Student: Which surface of the target does this minibinder cover? The target is the bacterial flagellar secretion chaperone FliS: MNAQVYDQYRKTSVETLSPAKLLLMLYDGALNFLSNAKKAIEEKDIPRAHSQIVRAQDIVVELMATLNMDIPLSNQLYALYDYIHRRLVEANIKKDPAIIDEASHFLRELRDAFAQAAREAGRSRIPNNTEAKKLNIMG

The starting binder has 86 residues: SGAEEEYARESIERLDGMMNDLVAILDKVRETKDEEEKERYKEELRELHREIMAYADKLIREGINPPEVVIYMVLANRFKSIAEGQ

Predicted starting complex, target first:
């Protein structure tokens, strides 16, 4: 899913998506913007690199802003997201692909962990699926 | 049951508390400019990281909300990675 379509979809469909699916789409969107930013840096297209990093920054801010802070896990996620955001600001100032790689690695590992958690919750035969509800970090 | 839910809640609270301590040590690593003092904080962070992973593994074996516990483990690993890069 390209990032532009993802942004439109998010704005118009958030209320109908499962929290887990929305979260995975945010991670994927940020990762796609960062991939585009690296390519733009490689091609010396600085205006595009800037805009793609800013879009990734916006997604990280959205991740932070929508955290359900009633869940203890969200405090730890906030701390990591805050670190990632600051690194992306620095990456944009420096146009430094190594910092982009660091941020992408962290986001990808989080994305994979939540994807795995969602698969395990979906395999559960628990009638109310309370484990999926406990992983709802979005407010 | 209520007793099982209480044990699970208390277990996650303990894990989260250990994570708060880990982040506090990470902050010290990031703030400290003296290389010897910074390395001492990194060693404290590595020790606590090991304790977190062992406790998390115990909770997973006991079936205490394994998907949530795995996310805590990922976060602990990322915080350790940040500290090692300082």
């Amino acid at each position: 899913m390209n990032a532009q379509v993802y942004d439109q979809y998010r704005k118009t469909s958030v209320e109908t998506l499962s929290p887990a699916k929305l979260l995975l789409m945010l991670y994927d969107g940020a990762l796609n913007f960062l991939s585009n930013a690296k390519k733009a840096i490689e091609e010396k297209d600085i205006p595009r690199a800037h805009s793609q990093i800013v879009r990734a920054q916006d997604i990280v801010v959205e991740l932070m802003a929508t955290l359900n802070m009633d869940i203890p896990l969200s405090n730890q996620l906030y701390a990591l997201y805050d670190y990632i955001h600051r690194r992306l600001v620095e990456a944009n100032i420096k146009k430094d692909p190594a910092i982009i790689d660091e941020a992408s690695h962290f986001l990808r590992e989080l994305r994979d962990a939540f994807a795995q958690a969602a698969r395990e919750a979906g395999r559960s035969r628990i009638p109310n699926n309370t484990e999926a509800k406990k992983l709802n970090i979005m407010g | 049951s209520g007793a099982e839910e209480e044990y699970a809640r208390e277990s996650i609270e303990r894990l989260d508390g250990m994570m708060n301590d880990l982040v506090a040590i990470l902050d010290k690593v990031r703030e400290t400019k003296d290389e010897e003092e910074k390395e001492r904080y990194k060693e404290e962070l590595r020790e606590l990281h090991r304790e977190i992973m062992a406790y998390a593994d115990k909770l997973i074996r006991e079936g205490i909300n394994p998907p949530e516990v795995v996310i805590y483990m990922v976060l602990a690993n990322r915080f350790k990675s940040i500290a090692e890069g300082q």

Tutor: Its first and third helices cover a mostly helical patch and an adjoining loop, where leucines, alanines and aromatic rings lie among polar and charged side chains. All the structures and binding outcomes here are computed predictions, and none is an experimental measurement.

Student: In the binder's third helix, Pro67 rests against target Ala117 and Leu135, and Tyr72 against target Leu73. What does P67A/Y72F do?

Tutor: Predicted affinity falls, so the starting design remains the baseline, the best so far. The mutant cannot be placed reliably on FliS, and the pair alone doesn't show which edit is responsible.

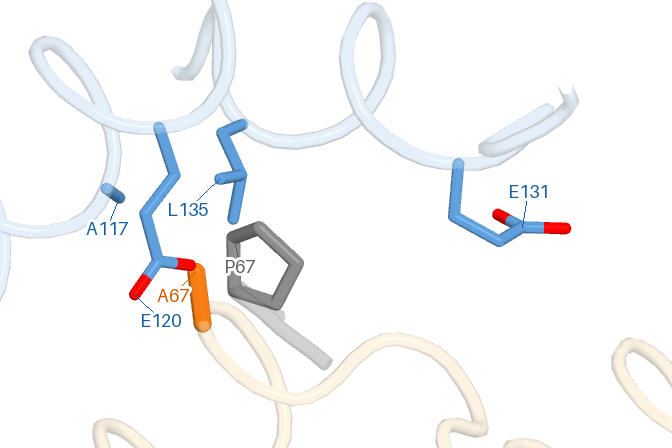
P67A beside target Ala117, Glu120, Glu131 and Leu135, with the old side chain gray, the new one orange and target residues blue. The close-ups each come from a single predicted structure, whose polar contacts are dashed; the text goes by what most predictions agree on, which may be fewer bonds.

Student: And P67A alone, replacing just the ring that meets target Ala117 and Leu135?

Tutor: That is expected to reduce affinity greatly, again with no dependable pose. Proline may supply both a snug fit and rigidity near the start of the helix. Since the double mutant suffers less, Y72F may soften the loss.

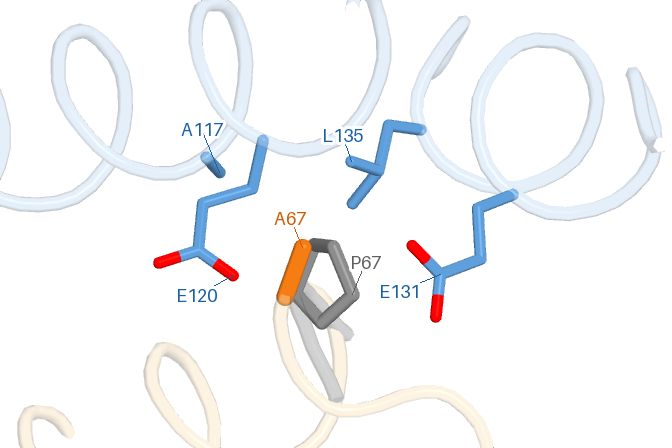
P67A with target Ala117, Glu120, Glu131 and Leu135.

Student: Binder Ile71 sits among target Leu73, Ala113 and Phe114. How does I71F fare?

Tutor: Predicted affinity falls sharply. The new contacts are uncertain, but a rigid aromatic ring is probably too bulky for a hollow that accommodates isoleucine.

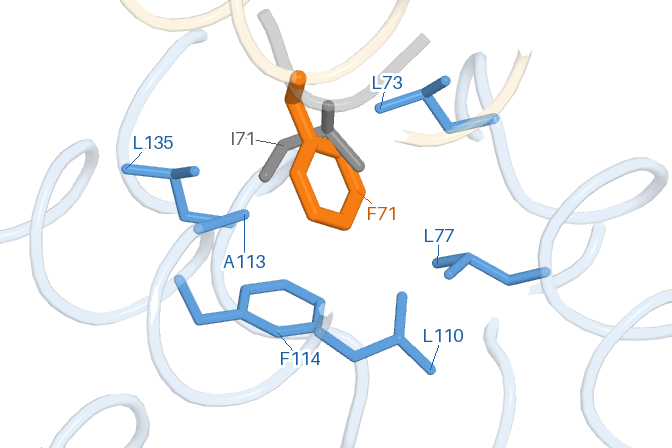
I71F amid target Leu73, Leu77, Leu110, Ala113 and Phe114.

Student: What about E68H? That glutamate, early in the third helix, leans on target Leu135.

Tutor: A large drop in affinity is predicted, and no clear binding position emerges. The negative charge may matter, whether to the target or to the start of the binder's own helix, though the Leu135 contact doesn't explain this.

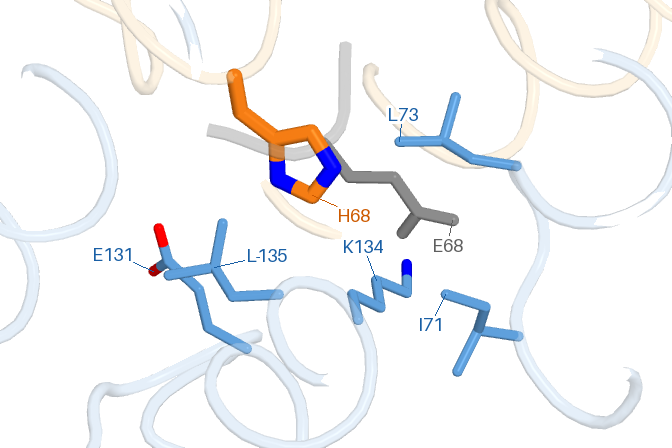
E68H near target Leu73, Glu131, Lys134 and Leu135.

Student: N65Y/E68Y changes the same glutamate beside target Leu135, plus binder Asn65, a loop residue that grazes target Glu131 and Lys134. What happens?

Tutor: The pair is expected to reduce affinity severely, leaving the pose unresolved. Both mutants with a ring at binder position 68 do badly, which suggests glutamate suits it, although N65Y could contribute here.

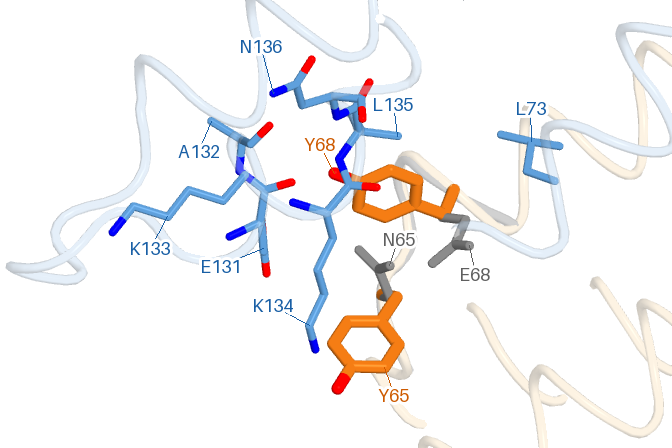
N65Y/E68Y laid onto the baseline's pose, near target Leu73, Glu131, Lys134 and Leu135.

Student: On the binder's first helix, Arg30 lies close to target Arg86. What comes of R30M?

Tutor: Predicted affinity rises greatly, and this mutant becomes the baseline. Met30 settles against target Tyr83. The edit probably relieves repulsion between positive charges while giving the aromatic ring a flexible, nonpolar partner.

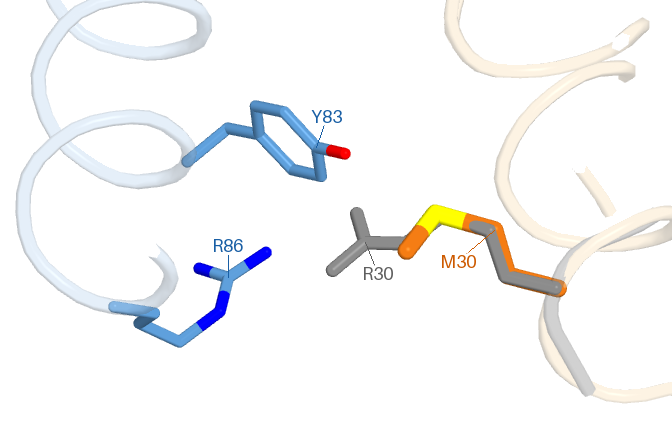
R30M with target Tyr83 and Arg86.

Student: With Met30 carried forward, what does N20H do? Binder Asn20, on the same helix, hydrogen-bonds to target Gln76.

Tutor: It sends predicted affinity steeply down, and the binder's placement becomes doubtful. Histidine can form hydrogen bonds too, but its ring may not reproduce the geometry of the smaller amide.

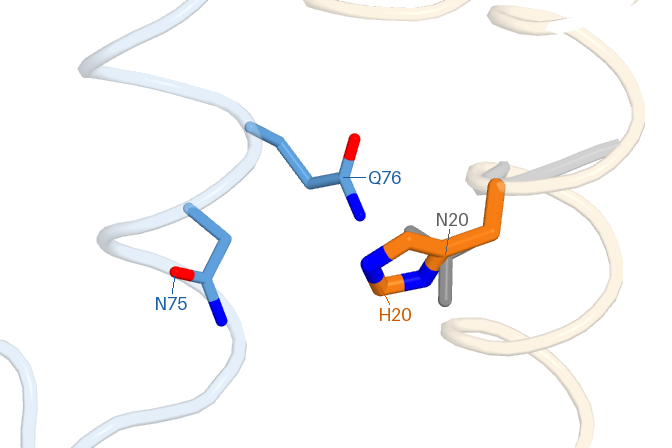
N20H laid onto the baseline's pose, beside target Asn75 and Gln76.

Student: In this baseline, binder Pro67 touches target Ala117. How about P67L?

Tutor: Predicted affinity falls a long way. Yet Leu67 reaches target Ala117, Glu120, Ala121, Glu131 and Leu135, and its backbone hydrogen-bonds to Glu131, so the contacts don't explain the loss. With both alanine and leucine faring poorly, proline's constraint on the backbone is a plausible reason.

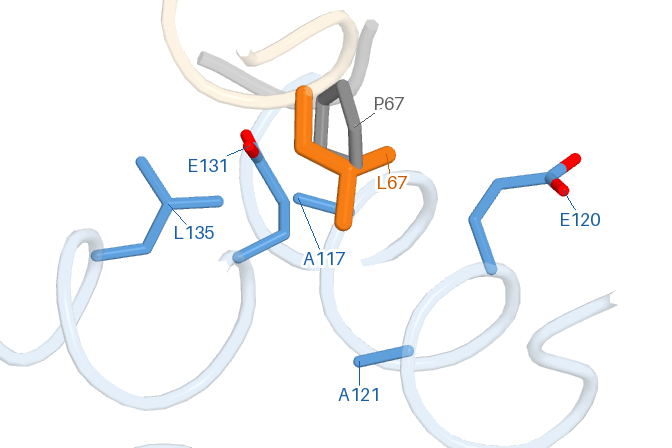
P67L among target Ala117, Glu120, Ala121, Glu131 and Leu135.

Student: Val70, in the binder's third helix, has no consistent contact with FliS. What is the result of V70R?

Tutor: It is expected to enhance affinity, and it joins the baseline. Arg70 has no stable partner in this mutant either, and binder Tyr72 loses a hydrogen bond to the backbone of target Leu73. These contacts leave the gain unexplained.

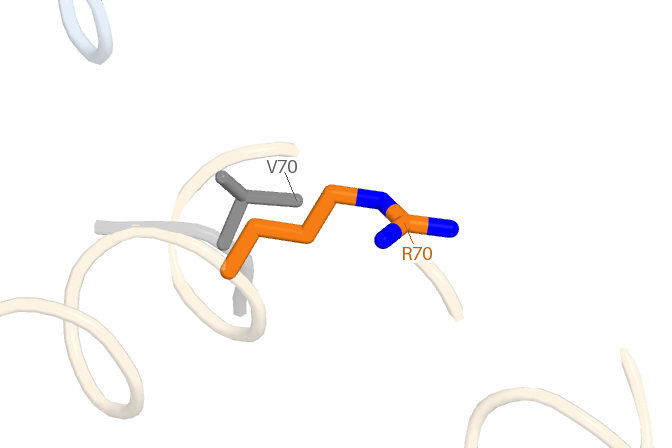
V70R, with no target residue near enough to be drawn.

Student: Binder Tyr72 touches target Leu73. Binder Arg78 lies against target Leu80, Phe106 and Glu109, with a hydrogen bond to His105 and a salt bridge to Glu109. What does Y72F/R78S do?

Tutor: Predicted affinity rises, and both edits enter the baseline. Phe72 meets target Pro72 as well as Leu73, while Ser78 retains target Leu80 and Phe106 but gives up arginine's polar links. On the first helix, Ile12 now touches target Pro72, and Asp16 gains hydrogen bonds to the backbone of target Leu73 and, through its own backbone, to target Gln76. The binder may sit closer against the loop, but neither edit can take the credit alone.

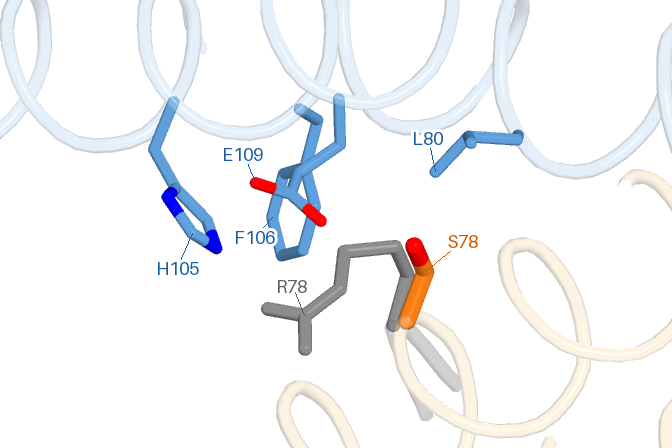
R78S with target Leu80, His105, Phe106 and Glu109.

Student: So binder Asp16 touches target Pro72 and bonds to Leu73 and Gln76, while binder Phe72 covers target Pro72 and Leu73. What about D16N/F72M?

Tutor: Predicted affinity is about the same, so the baseline stands. Asn16 keeps target Pro72 and a hydrogen bond to Gln76, but not the bonds involving backbone, and Met72 shifts to target Gln76. Binder Ile12 parts from target Pro72, binder Pro67 from target Glu120, and binder Asn20 loses its bond to Gln76. This edge seems to tolerate some rearrangement.

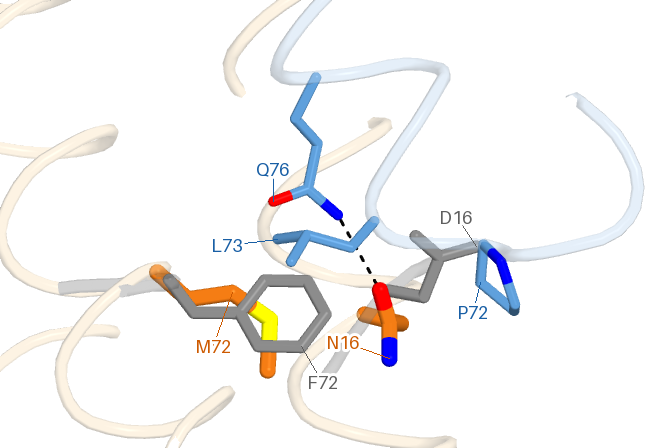
D16N/F72M beside target Pro72, Leu73 and Gln76.

Student: And I12V, shortening the first-helix isoleucine that rests on target Pro72?

Tutor: Expected affinity hardly moves, and Ile12 stays. Valine still reaches Pro72, so the extra carbon appears dispensable.

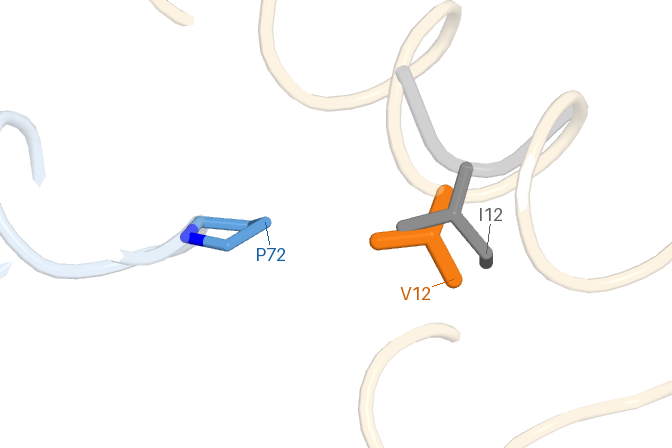
I12V next to target Pro72.

Student: Binder Ser78 contacts target Leu80 and Phe106. What does S78A change?

Tutor: Predicted affinity holds level, and the baseline keeps serine. Alanine touches the same residues, while binder Leu75 picks up target Leu73. The serine hydroxyl probably contributes little.

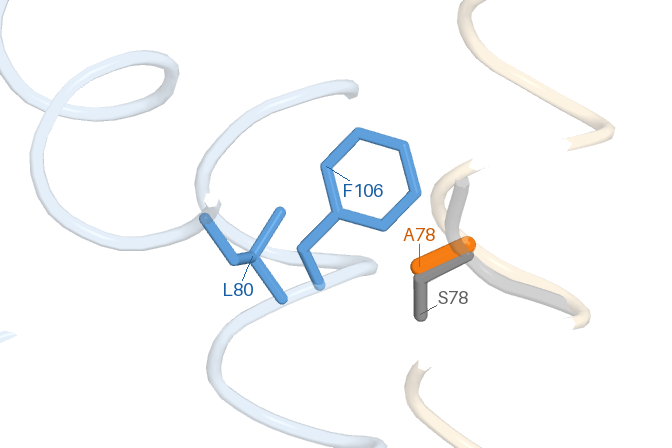
S78A with target Leu80 and Phe106.

Student: Farther along the third helix, Phe79 lies on target Gln76, Ala79 and Leu80, and Ile82 on target Tyr83 and Phe106. How does F79L/I82E do?

Tutor: It is expected to reduce affinity drastically, with no trustworthy pose to inspect. A carboxylate against those aromatic rings is likely costly, and leucine may cover less surface than phenylalanine, but the effects can't be separated.

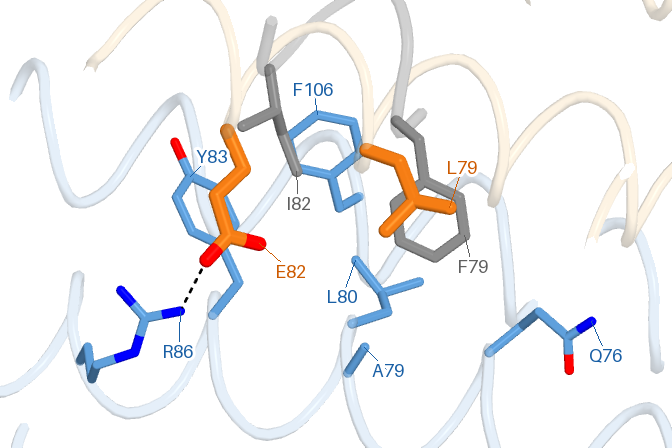
F79L/I82E with target Gln76, Ala79, Leu80, Tyr83, Arg86 and Phe106.

Student: What happens with F72W, where the binder's phenylalanine meets target Pro72 and Leu73?

Tutor: There is no appreciable change in predicted affinity, so Phe72 remains. Tryptophan keeps those contacts and adds a hydrogen bond to target Gln76. Losses elsewhere may offset that: binder Ile12 leaves target Pro72, binder Pro67 leaves target Glu120, and binder Asp16 no longer bonds to the Leu73 backbone.

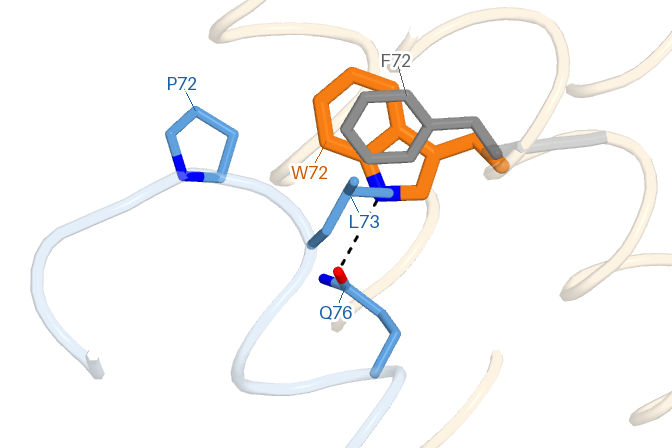
F72W beside target Pro72, Leu73 and Gln76.

Student: Binder Leu75 nestles among target Gln76, Leu77 and Leu80, and binder Ile82 against target Tyr83 and Phe106. What of L75F/I82L?

Tutor: Predicted affinity falls heavily, and the mutant finds no convincing position. Phenylalanine may crowd the target helix, or leucine's different branching may fit the aromatic rings poorly. Either edit could be responsible.

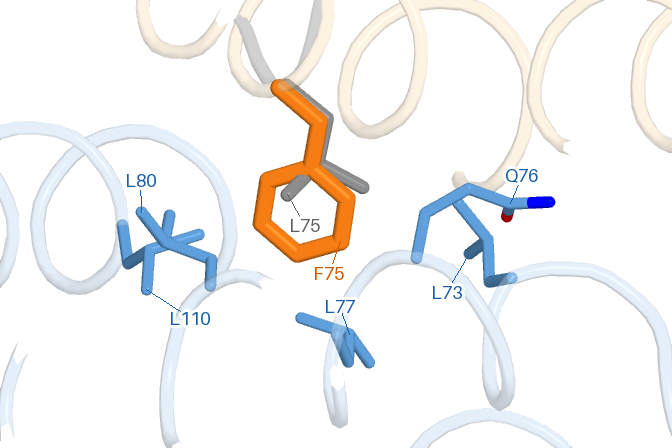
L75F laid onto the baseline's pose, among target Leu73, Gln76, Leu77, Leu80 and Leu110.

Student: Which design comes out best overall?

Tutor: The one carrying R30M/V70R/Y72F/R78S: SGAEEEYARESIERLDGMMNDLVAILDKVMETKDEEEKERYKEELRELHREIMAYADKLIREGINPPEVRIFMVLANSFKSIAEGQ

Its predicted affinity is far above the starting design's, and its interface is modelled with confidence. In this complex, binder Arg70 forms a salt bridge with target Glu120, and binder Glu68 with target Lys134. These may hint at why those residues are favored, though the Arg70 bridge isn't evident when V70R first appears.

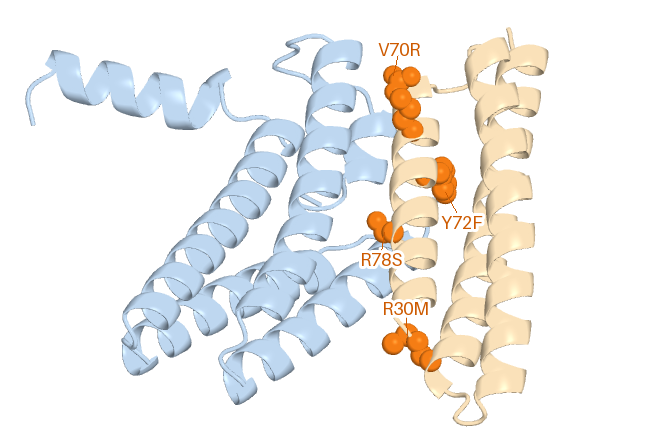
The whole final complex, with the target pale blue, the binder pale orange and side chains that differ from the start as orange spheres.

Student: What does FliS want from a binder, then?

Tutor: The predictions favor a nonpolar face on the binder's third helix, with Ile71, Leu75, Phe79 and Ile82 covering target Leu73, Leu77, Leu80, Tyr83, Phe106 and Phe114. That helix does best with proline at 67, glutamate at 68 and arginine at 70. Serine or alanine serves at binder position 78 alongside Phe72, and position 72 also accepts tryptophan. On the first helix, the predictions favor polar Asp16 and Asn20 facing target Gln76, and an uncharged methionine at 30 beside target Tyr83.

They disfavor a positive charge next to target Arg86, replacing binder Pro67, histidine at binder position 20 or 68, and phenylalanine at 71. On the less direct evidence of paired edits, they also argue against added bulk at binder position 75, a smaller side chain at 79 and a charge at 82.